# Reading the interface between a minibinder and a DUF6221 protein

The surface this binder covers, on a DUF6221 family protein from Streptomyces, consists mostly of loops, with short helical stretches among them. It offers exposed aromatic rings, several charged side chains and backbone available for hydrogen bonding.

Target sequence: MSDLAEFLRARYAERRTIAEQAAQRAGSADWRYEPGADWVSAVETNPEAPPARRENWEPLVTEACSYVGNTLDDEIGNHIASVDPEGVLADLDIKLAIVDLHAGPHECSSYDEISRETNSCQWVPGGDCTTLRLLAKPFAGHHDYKAEDWEA

Starting binder, 81 residues: MEGYKILISRGLKVEGRLFAVHAAEDEEGELVVIFVQTNSSDPITEEIKAEIREVLPYADDRFLEVLDKAGKKPKLIFLVK

Computed backbone of the complex, before any changes:
Amino acid sequence: MSDLAEFLRARYAERRTIAEQAAQRAGSADWRYEPGADWVSAVETNPEAPPARRENWEPLVTEACSYVGNTLDDEIGNHIASVDPEGVLADLDIKLAIVDLHAGPHECSSYDEISRETNSCQWVPGGDCTTLRLLAKPFAGHHDYKAEDWEA
Amino acid sequence: MEGYKILISRGLKVEGRLFAVHAAEDEEGELVVIFVQTNSSDPITEEIKAEIREVLPYADDRFLEVLDKAGKKPKLIFLVK
């Protein structure tokens, strides 16, 4: 297993834990924001929950501070809800699948910087490729990131 | 809410109206539930209050546990933001 693939798996495991703990604390992984609400809510996902709990009540992801003059801007509430744990976990599953496909021997198209041509697909040993290096870029600030080895 | 200690809060939707719902203790330590309408300045009608009372028992277990420790029905307070 390559150091780059192992690095990515470790970073994604950390993000998975954060998303799972947030979902557990909030009561669901499916979050919603409605204009004018002043809070982000966790949607009840238990199909056996009474209809009134699913339709009327909203567990809170954020505090509801409307009585003290605090507000949550609609744009901010929408952003928070758009990156809920359900979506994050699904994204992480796909990224891990991409790491799996590229961790071992595979076909890659490559760009030759010297000739400035895109080469045809060829088998590479895997574990370090442009795709994995691009996936690692969001983690360039991590202390285990090997900038001299992994810059794309 | 001046003079209240907020214990737990939830969102509530009834007839297109959004309420911030606070289970709180007043200065006497008595339990109250405060409903603050956030998305409209329309008055909270008796029909809306009746619907709120109908769905109140279906709040989640943590919210209901807070209400149950008082041992009696809480006072309900309705406000428009």

Every structure and binding outcome here is a prediction, with no experimental measurement behind it. Mutations are always in the binder, and the residues they contact belong to the target. Each mutant is built from and compared with the working design, the best binder so far.

## 1. A20L/Y58F

Binder Ala20, on strand 2, rests against target Trp39. Binder Tyr58, in a loop, contacts Pro50 and Ala52, and its backbone hydrogen-bonds to Arg53. True or false: A20L/Y58F is predicted to bind less tightly than the starting design.

False; it is predicted to bind more tightly and becomes the working design. Leu20 additionally reaches target Leu60 and Gly69, while Phe58 keeps the tyrosine's contacts. Binder Lys13 also gains a salt bridge to Glu58. Extra nonpolar contact may help, though neither mutation is tested alone.

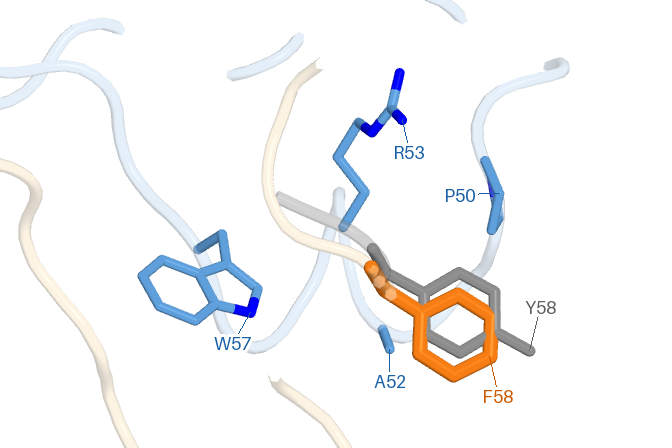
Y58F beside target Pro50, Ala52, Arg53 and Trp57, with the old side chain gray, the new one orange and target residues blue. These views use one predicted model apiece and draw its polar contacts as dashes; the text follows the consensus of the predictions, so the two can differ.

## 2. G11D/F58L

Binder Gly11, on strand 1, pairs backbone to backbone with target Glu58, while Phe58 touches Pro50, Ala52 and Arg53. What would you expect from G11D/F58L?

Expect weaker binding. Asp11 adds hydrogen bonds to Trp39 and Ser41 but puts a negative charge near Glu58, which loses its salt bridge to binder Lys13. Leu58 retains only Ala52. Crowding and repulsion beside the paired backbones may outweigh the new bonds.

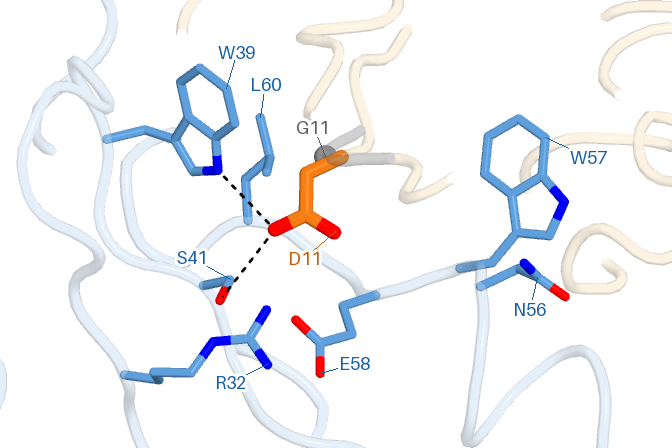
G11D among target Trp39, Ser41, Glu58 and Leu60.

## 3. R10N/L56W

Binder Arg10 on strand 1 and Leu56 on helix 1 both lean on target Trp57. What, if anything, should R10N/L56W do to predicted binding strength?

Probably nothing. Both replacements still touch Trp57, suggesting that these positions can meet its broad ring with quite different side chains.

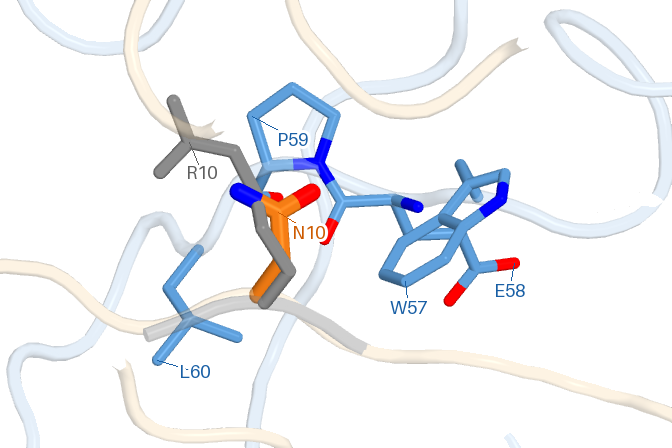
R10N near target Trp57, Glu58, Pro59 and Leu60.

## 4. R10I/V55L

Binder Arg10 touches target Trp57. Val55, on helix 1, contacts Ala52 and Asn56 and makes a backbone hydrogen bond to Trp57. Does R10I/V55L improve predicted binding?

Yes, and it becomes the working design. Ile10 spans Trp57, Glu58 and Pro59, while Leu55 trades Ala52 for packing against Trp57. Together they plausibly enclose the tryptophan better, shielding its nonpolar surface from water.

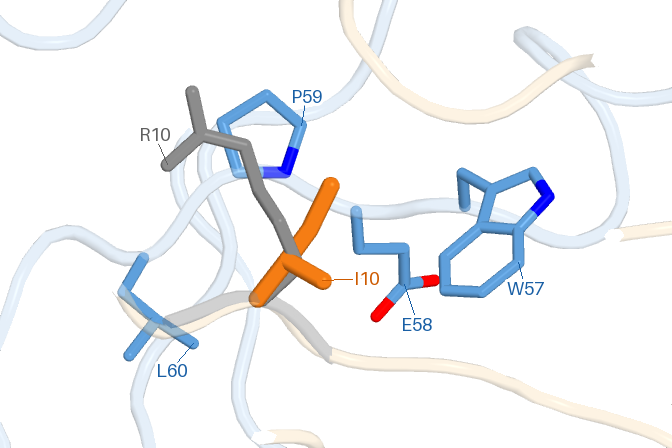
R10I alongside target Trp57, Glu58, Pro59 and Leu60.

## 5. L12K/L20I

Binder Leu12, on strand 1, sits against target Asn56 and Trp57, and Leu20 against Trp39 and Leu60. True or false: L12K/L20I is expected to bind less tightly than the working design.

True; predicted binding is far weaker. The mutant cannot be placed reliably on the target, so there are no contacts to interpret. Losing leucine's nonpolar packing beside Trp57 is a plausible cause, but Ile20 could contribute.

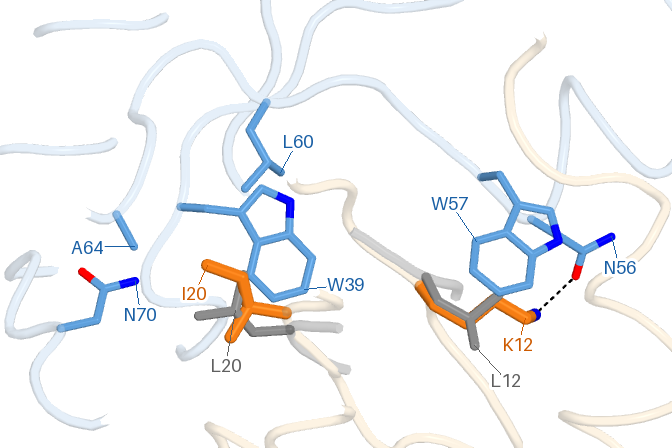
L20I and L12K, with target Trp39, Asn56, Trp57 and Leu60.

## 6. E2Q/L12Q/L20E/I34M

Binder Glu2 makes a backbone hydrogen bond to target Tyr67, which Ile34 on strand 3 also touches. Leu12 contacts Asn56 and Trp57; Leu20 contacts Trp39 and Leu60. What would you expect from E2Q/L12Q/L20E/I34M?

Binding is likely weaker. Gln2 loses steady contact, Met34 stays on Tyr67, and Gln12 keeps only Trp57. Glu20 gains hydrogen bonds to Ser66 but leaves Leu60. Polar groups are costly to strip of water, so those bonds may not repay the loss of two leucines.

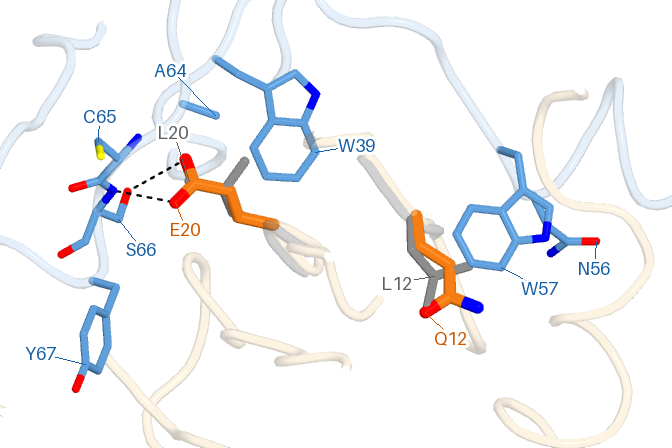
L20E and L12Q, with target Trp39, Asn56, Trp57 and Ser66.

## 7. G11A/K13Q/L20V/L55V

Binder Gly11 pairs with target Glu58. Lys13, also on strand 1, forms salt bridges with Glu34 and Glu58 and backbone bonds with Asn56. Leu20 touches Trp39 and Leu60, and Leu55 touches Asn56 and Trp57. How should G11A/K13Q/L20V/L55V affect predicted binding?

It probably weakens it. The backbone pairing survives, Ala11 presses against Trp39 and Glu58, Val20 exchanges Leu60 for Ala64, and Val55 adds Ala52. Neutral Gln13 hydrogen-bonds to Arg32 but forfeits both salt bridges, a likely cost among the four changes.

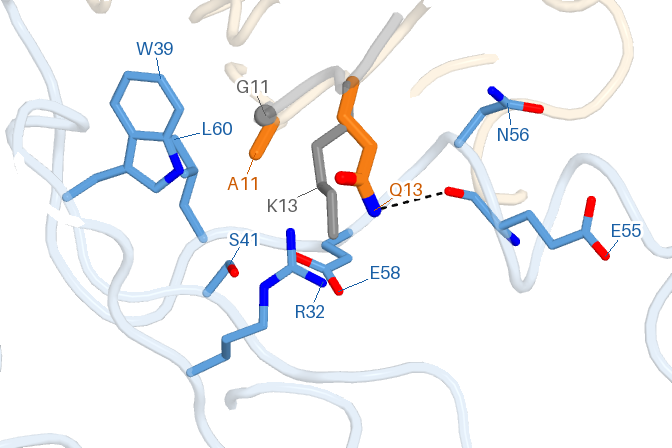
K13Q and G11A, with target Arg32, Trp39, Asn56 and Glu58.

## 8. F58Q/L79E

Binder Phe58 now packs only against target Ala52, and Leu79 on strand 4 against Tyr67. Is F58Q/L79E a predicted improvement?

No; it is neither better nor worse. Gln58 retains Ala52, while Glu79 merely grazes Tyr67. Apparently neither the ring at 58 nor the leucine's contact is essential here.

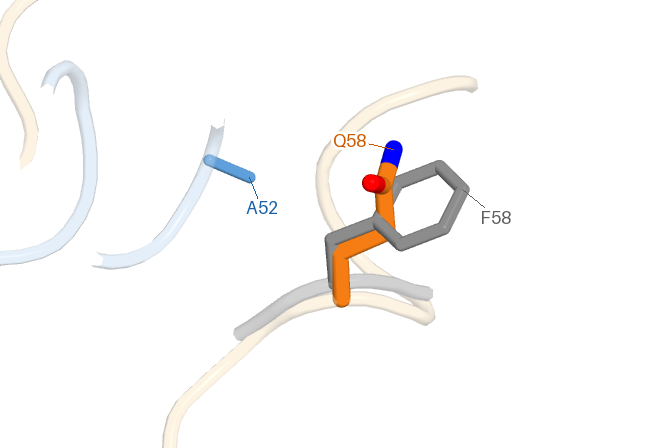
F58Q next to target Ala52.

## 9. G11A/L12A/K13R/V21F

Binder Gly11, Leu12 and Lys13 run along target Asn56 to Glu58, with the lysine also reaching Glu34. Val21, on strand 2, touches Trp57. True or false: G11A/L12A/K13R/V21F is modelled to bind less tightly than the working design.

True, and by a large margin. No dependable bound arrangement emerges. Reshaping the paired strand while enlarging another neighbour of Trp57 may spoil the fit, but no single mutation can be blamed.

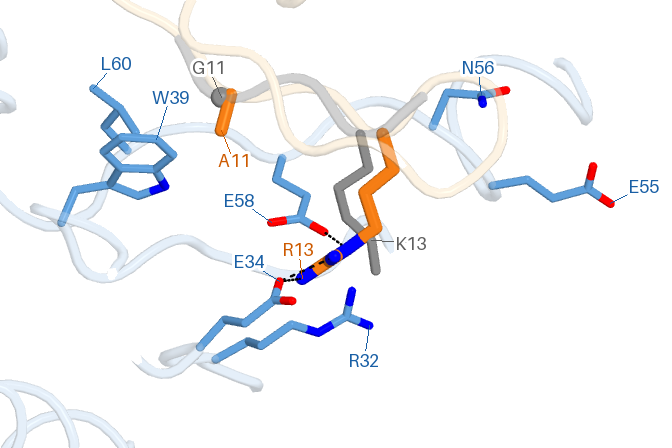
K13R and G11A, with target Glu34, Trp39, Asn56 and Glu58.

## 10. E2Q/I6L

Binder Glu2 has a backbone hydrogen bond to target Tyr67, and Ile6 on strand 1 touches Ser66 and Tyr67. What would you expect from E2Q/I6L?

Expect roughly unchanged binding. Gln2 only brushes Tyr67, and Leu6 keeps just Ser66. These contacts with the tyrosine seem to contribute little.

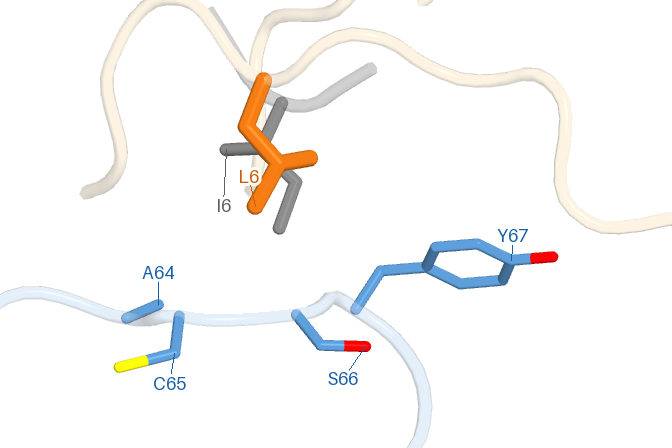
I6L near target Ala64, Cys65, Ser66 and Tyr67.

## 11. L18F/L20A/T38V/K81R

On binder strand 2, Leu18 contacts target Glu34, Ala37 and Trp39, while Leu20 contacts Trp39 and Leu60. In the binder's loops, Thr38 hydrogen-bonds to the Gly36 and Ala37 backbone, and Lys81 bonds to Asp38 and Asn70. What should L18F/L20A/T38V/K81R do to predicted binding?

It probably strengthens it, and this mutant becomes the working design. Phe18 adds Gly36, Val38 gives up its hydrogen bonds to lie against Trp39, and Ala20 makes only glancing contact. Arg81 keeps the salt bridge to Asp38 and reaches Ser66 and Gly69. Binder His22 gains a hydrogen bond to Ser66. New nonpolar packing around Trp39 may make Leu20 dispensable, although the credit belongs to the whole set.

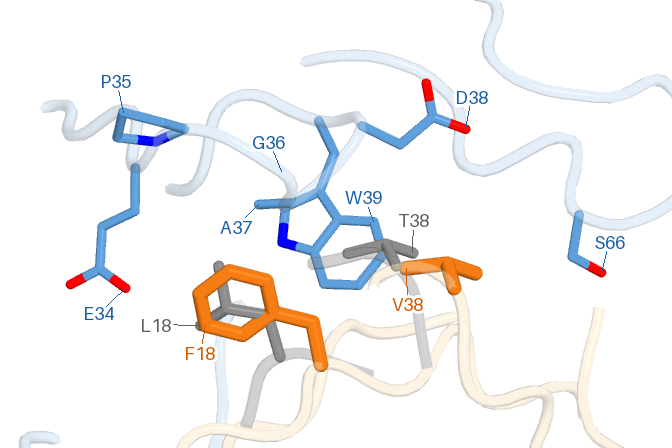
L18F and T38V, with target Glu34, Gly36, Ala37 and Trp39.

## 12. K13R/V36R/D61Q/R81K

Three binder residues make salt bridges: Lys13 with target Glu34 and Glu58, Asp61 on helix 2 with Arg53, and Arg81 with Asp38. Val36, on strand 3, touches Ser66. Does K13R/V36R/D61Q/R81K improve predicted binding?

No, it is a regression. Arg13 preserves its salt bridges, and Arg36 hydrogen-bonds to the Cys65 backbone. However, Gln61 scarcely reaches Arg53 and Lys81 has no steady contact. Losing those charge pairs may explain the decline.

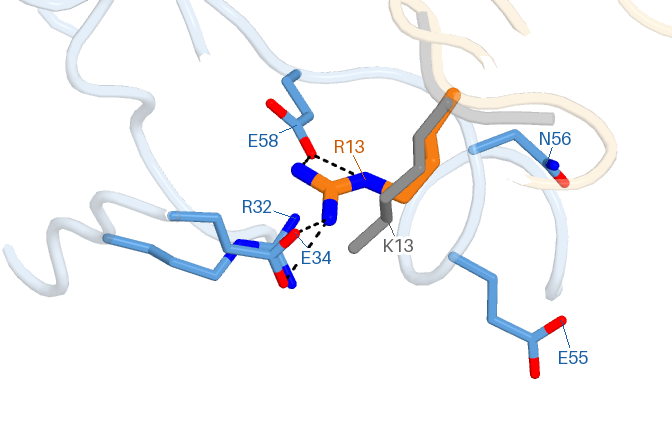
K13R among target Arg32, Glu34, Asn56 and Glu58.

## 13. V36I/R62K

Binder Val36 touches target Ser66, while Arg62 on helix 2 skims Arg25, Ala26 and Pro59. True or false: V36I/R62K is predicted to bind less tightly than the working design.

False; predicted binding is roughly equal. Ile36 stays on Ser66 and Lys62 grazes Arg25. Binder His22 loses its hydrogen bond to Ser66, but these conservative mutations appear to matter little overall.

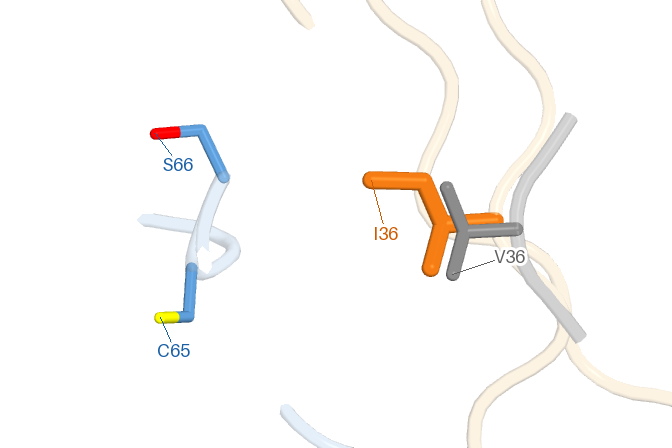
V36I beside target Cys65 and Ser66.

## 14. I10G/F19Y/D68E/R81K

Binder Ile10 covers target Trp57, Glu58 and Pro59, and Arg81 pairs with Asp38. Phe19 on strand 2 brushes Trp39, while Asp68 on helix 2 has no steady contact. What would you expect from I10G/F19Y/D68E/R81K?

Expect weaker binding. Tyr19 and Glu68 remain peripheral, but Gly10 leaves Trp57 and Lys81 retains only Ser66. Binder Lys13 also loses its salt bridge to Glu58. Reduced packing, lost charge pairs and glycine's flexibility could all contribute.

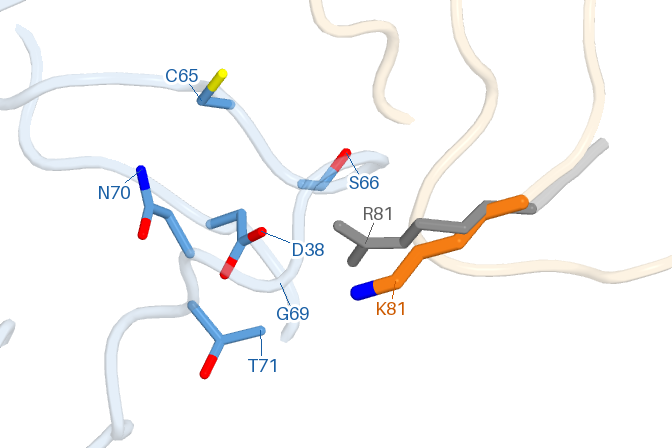
R81K near target Asp38, Ser66, Gly69 and Asn70.

## 15. I6L/L55F

Binder Ile6 rests on target Tyr67, and Leu55 on Asn56 and Trp57. How should I6L/L55F change predicted binding, if at all?

Probably not at all. Leu6 loses steady contact, while Phe55 keeps the leucine's partners and adds Ala52. Position 55 seems to have room for a ring, with no evident benefit.

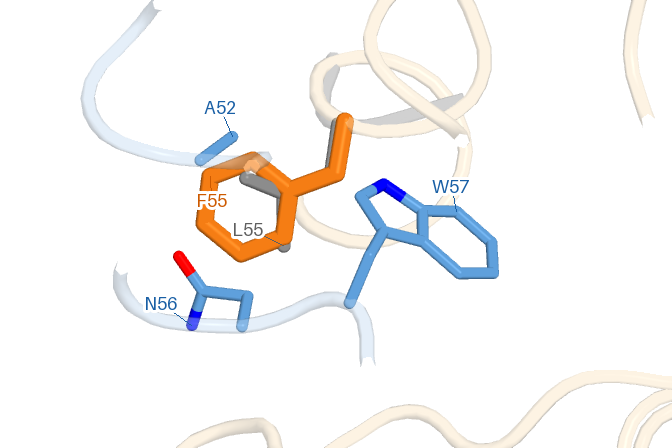
L55F against target Ala52, Asn56 and Trp57.

## 16. L12A/F58G

Binder Leu12 contacts target Asn56 and Trp57. Phe58 again touches Pro50 and Ala52, with a backbone bond to Arg53. Is L12A/F58G a predicted improvement?

No, it is a step backward. Ala12 keeps only Trp57, Gly58 leaves Pro50 and Ala52, and binder Lys13 loses its salt bridge to Glu58. Since glutamine was tolerated at 58, shortening Leu12 is a reasonable suspect, though glycine may also loosen the loop.

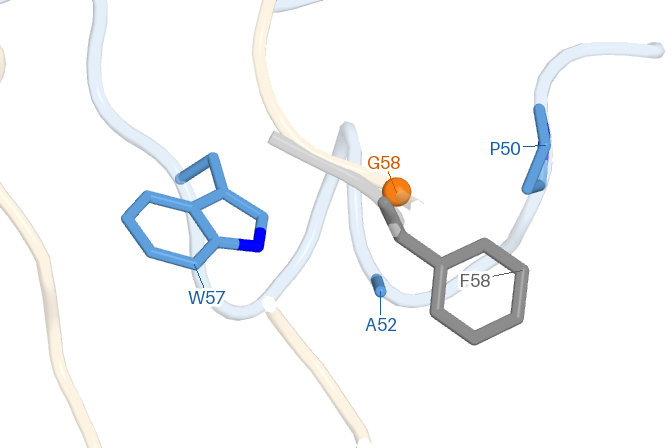
F58G near target Pro50, Ala52 and Trp57.

## 17. V36I/D68N

Binder Val36 contacts target Ser66, while Asp68 has no regular partner. True or false: V36I/D68N is expected to bind less tightly than the working design.

False; computed binding is about the same. Ile36 lightly touches Cys65 through Tyr67, and Asn68 stays unengaged. Binder His22 exchanges its Ser66 bond for contact with Ala64, suggesting that this edge can rearrange cheaply.

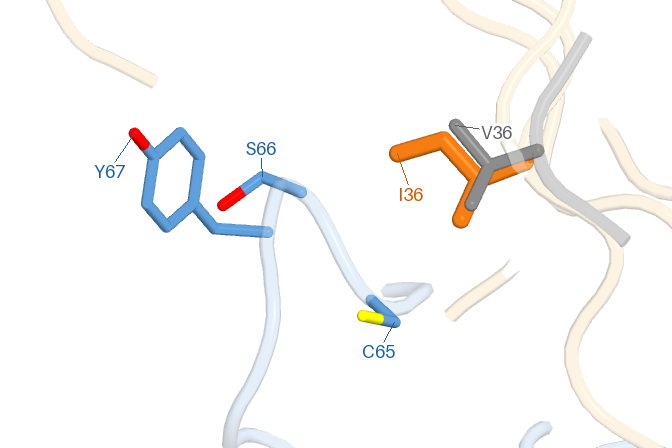
V36I beside target Cys65, Ser66 and Tyr67.

## 18. E28N/V36I

Binder Glu28 lies in a loop without steady target contact, and Val36 sits against target Ser66. What would you expect from E28N/V36I?

Expect little change in binding. Asn28 remains unengaged and Ile36 keeps Ser66. The hydrogen bond from binder His22 disappears again, so it seems dispensable.

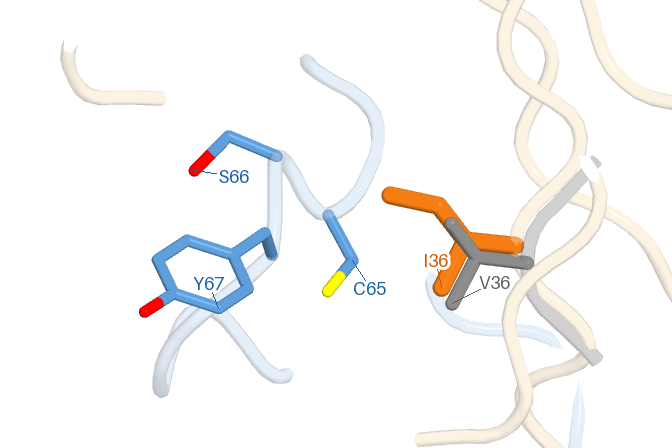
V36I with target Cys65, Ser66 and Tyr67.

## What this target wants from a binder

The best design overall is mutant 11, which differs from the start by R10I/L18F/T38V/V55L/Y58F/K81R. Its interface is modelled with confidence, and its predicted binding is far stronger than the starting design's.

Final binder: MEGYKILISIGLKVEGRFFAVHAAEDEEGELVVIFVQVNSSDPITEEIKAEIRELLPFADDRFLEVLDKAGKKPKLIFLVR

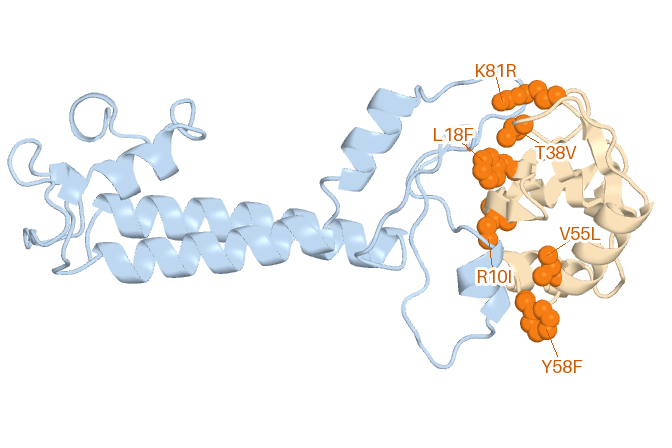
The final complex, with the target pale blue, the binder pale orange and side chains that differ from the start as orange spheres.

The predictions favor a binder whose strand 1 pairs with the target backbone at Asn56 and Glu58. Keep Gly11 compact, Leu12 large and nonpolar, and Lys13 positively charged between target Glu34 and Glu58. Every mutant altering this trio fares worse, although each carries other mutations too.

They also favor nonpolar side chains around both target tryptophans: binder Ile10, Leu12, Val21, Leu55 and Leu56 at Trp57, and Phe18 and Val38 at Trp39. With the latter pair present, alanine suffices at 20. Salt bridges from binder Asp61 to target Arg53 and from binder Arg81 to target Asp38 appear worth keeping.

Binder positions 2, 6, 28, 62, 68 and 79 tolerate the replacements seen in the neutral mutants, as does isoleucine at 36. The predictions argue against an acid beside target Glu58, polar or shortened replacements for binder Leu12, and glycine at binder positions 10 or 58. Added hydrogen bonds alone are no guarantee of stronger predicted binding.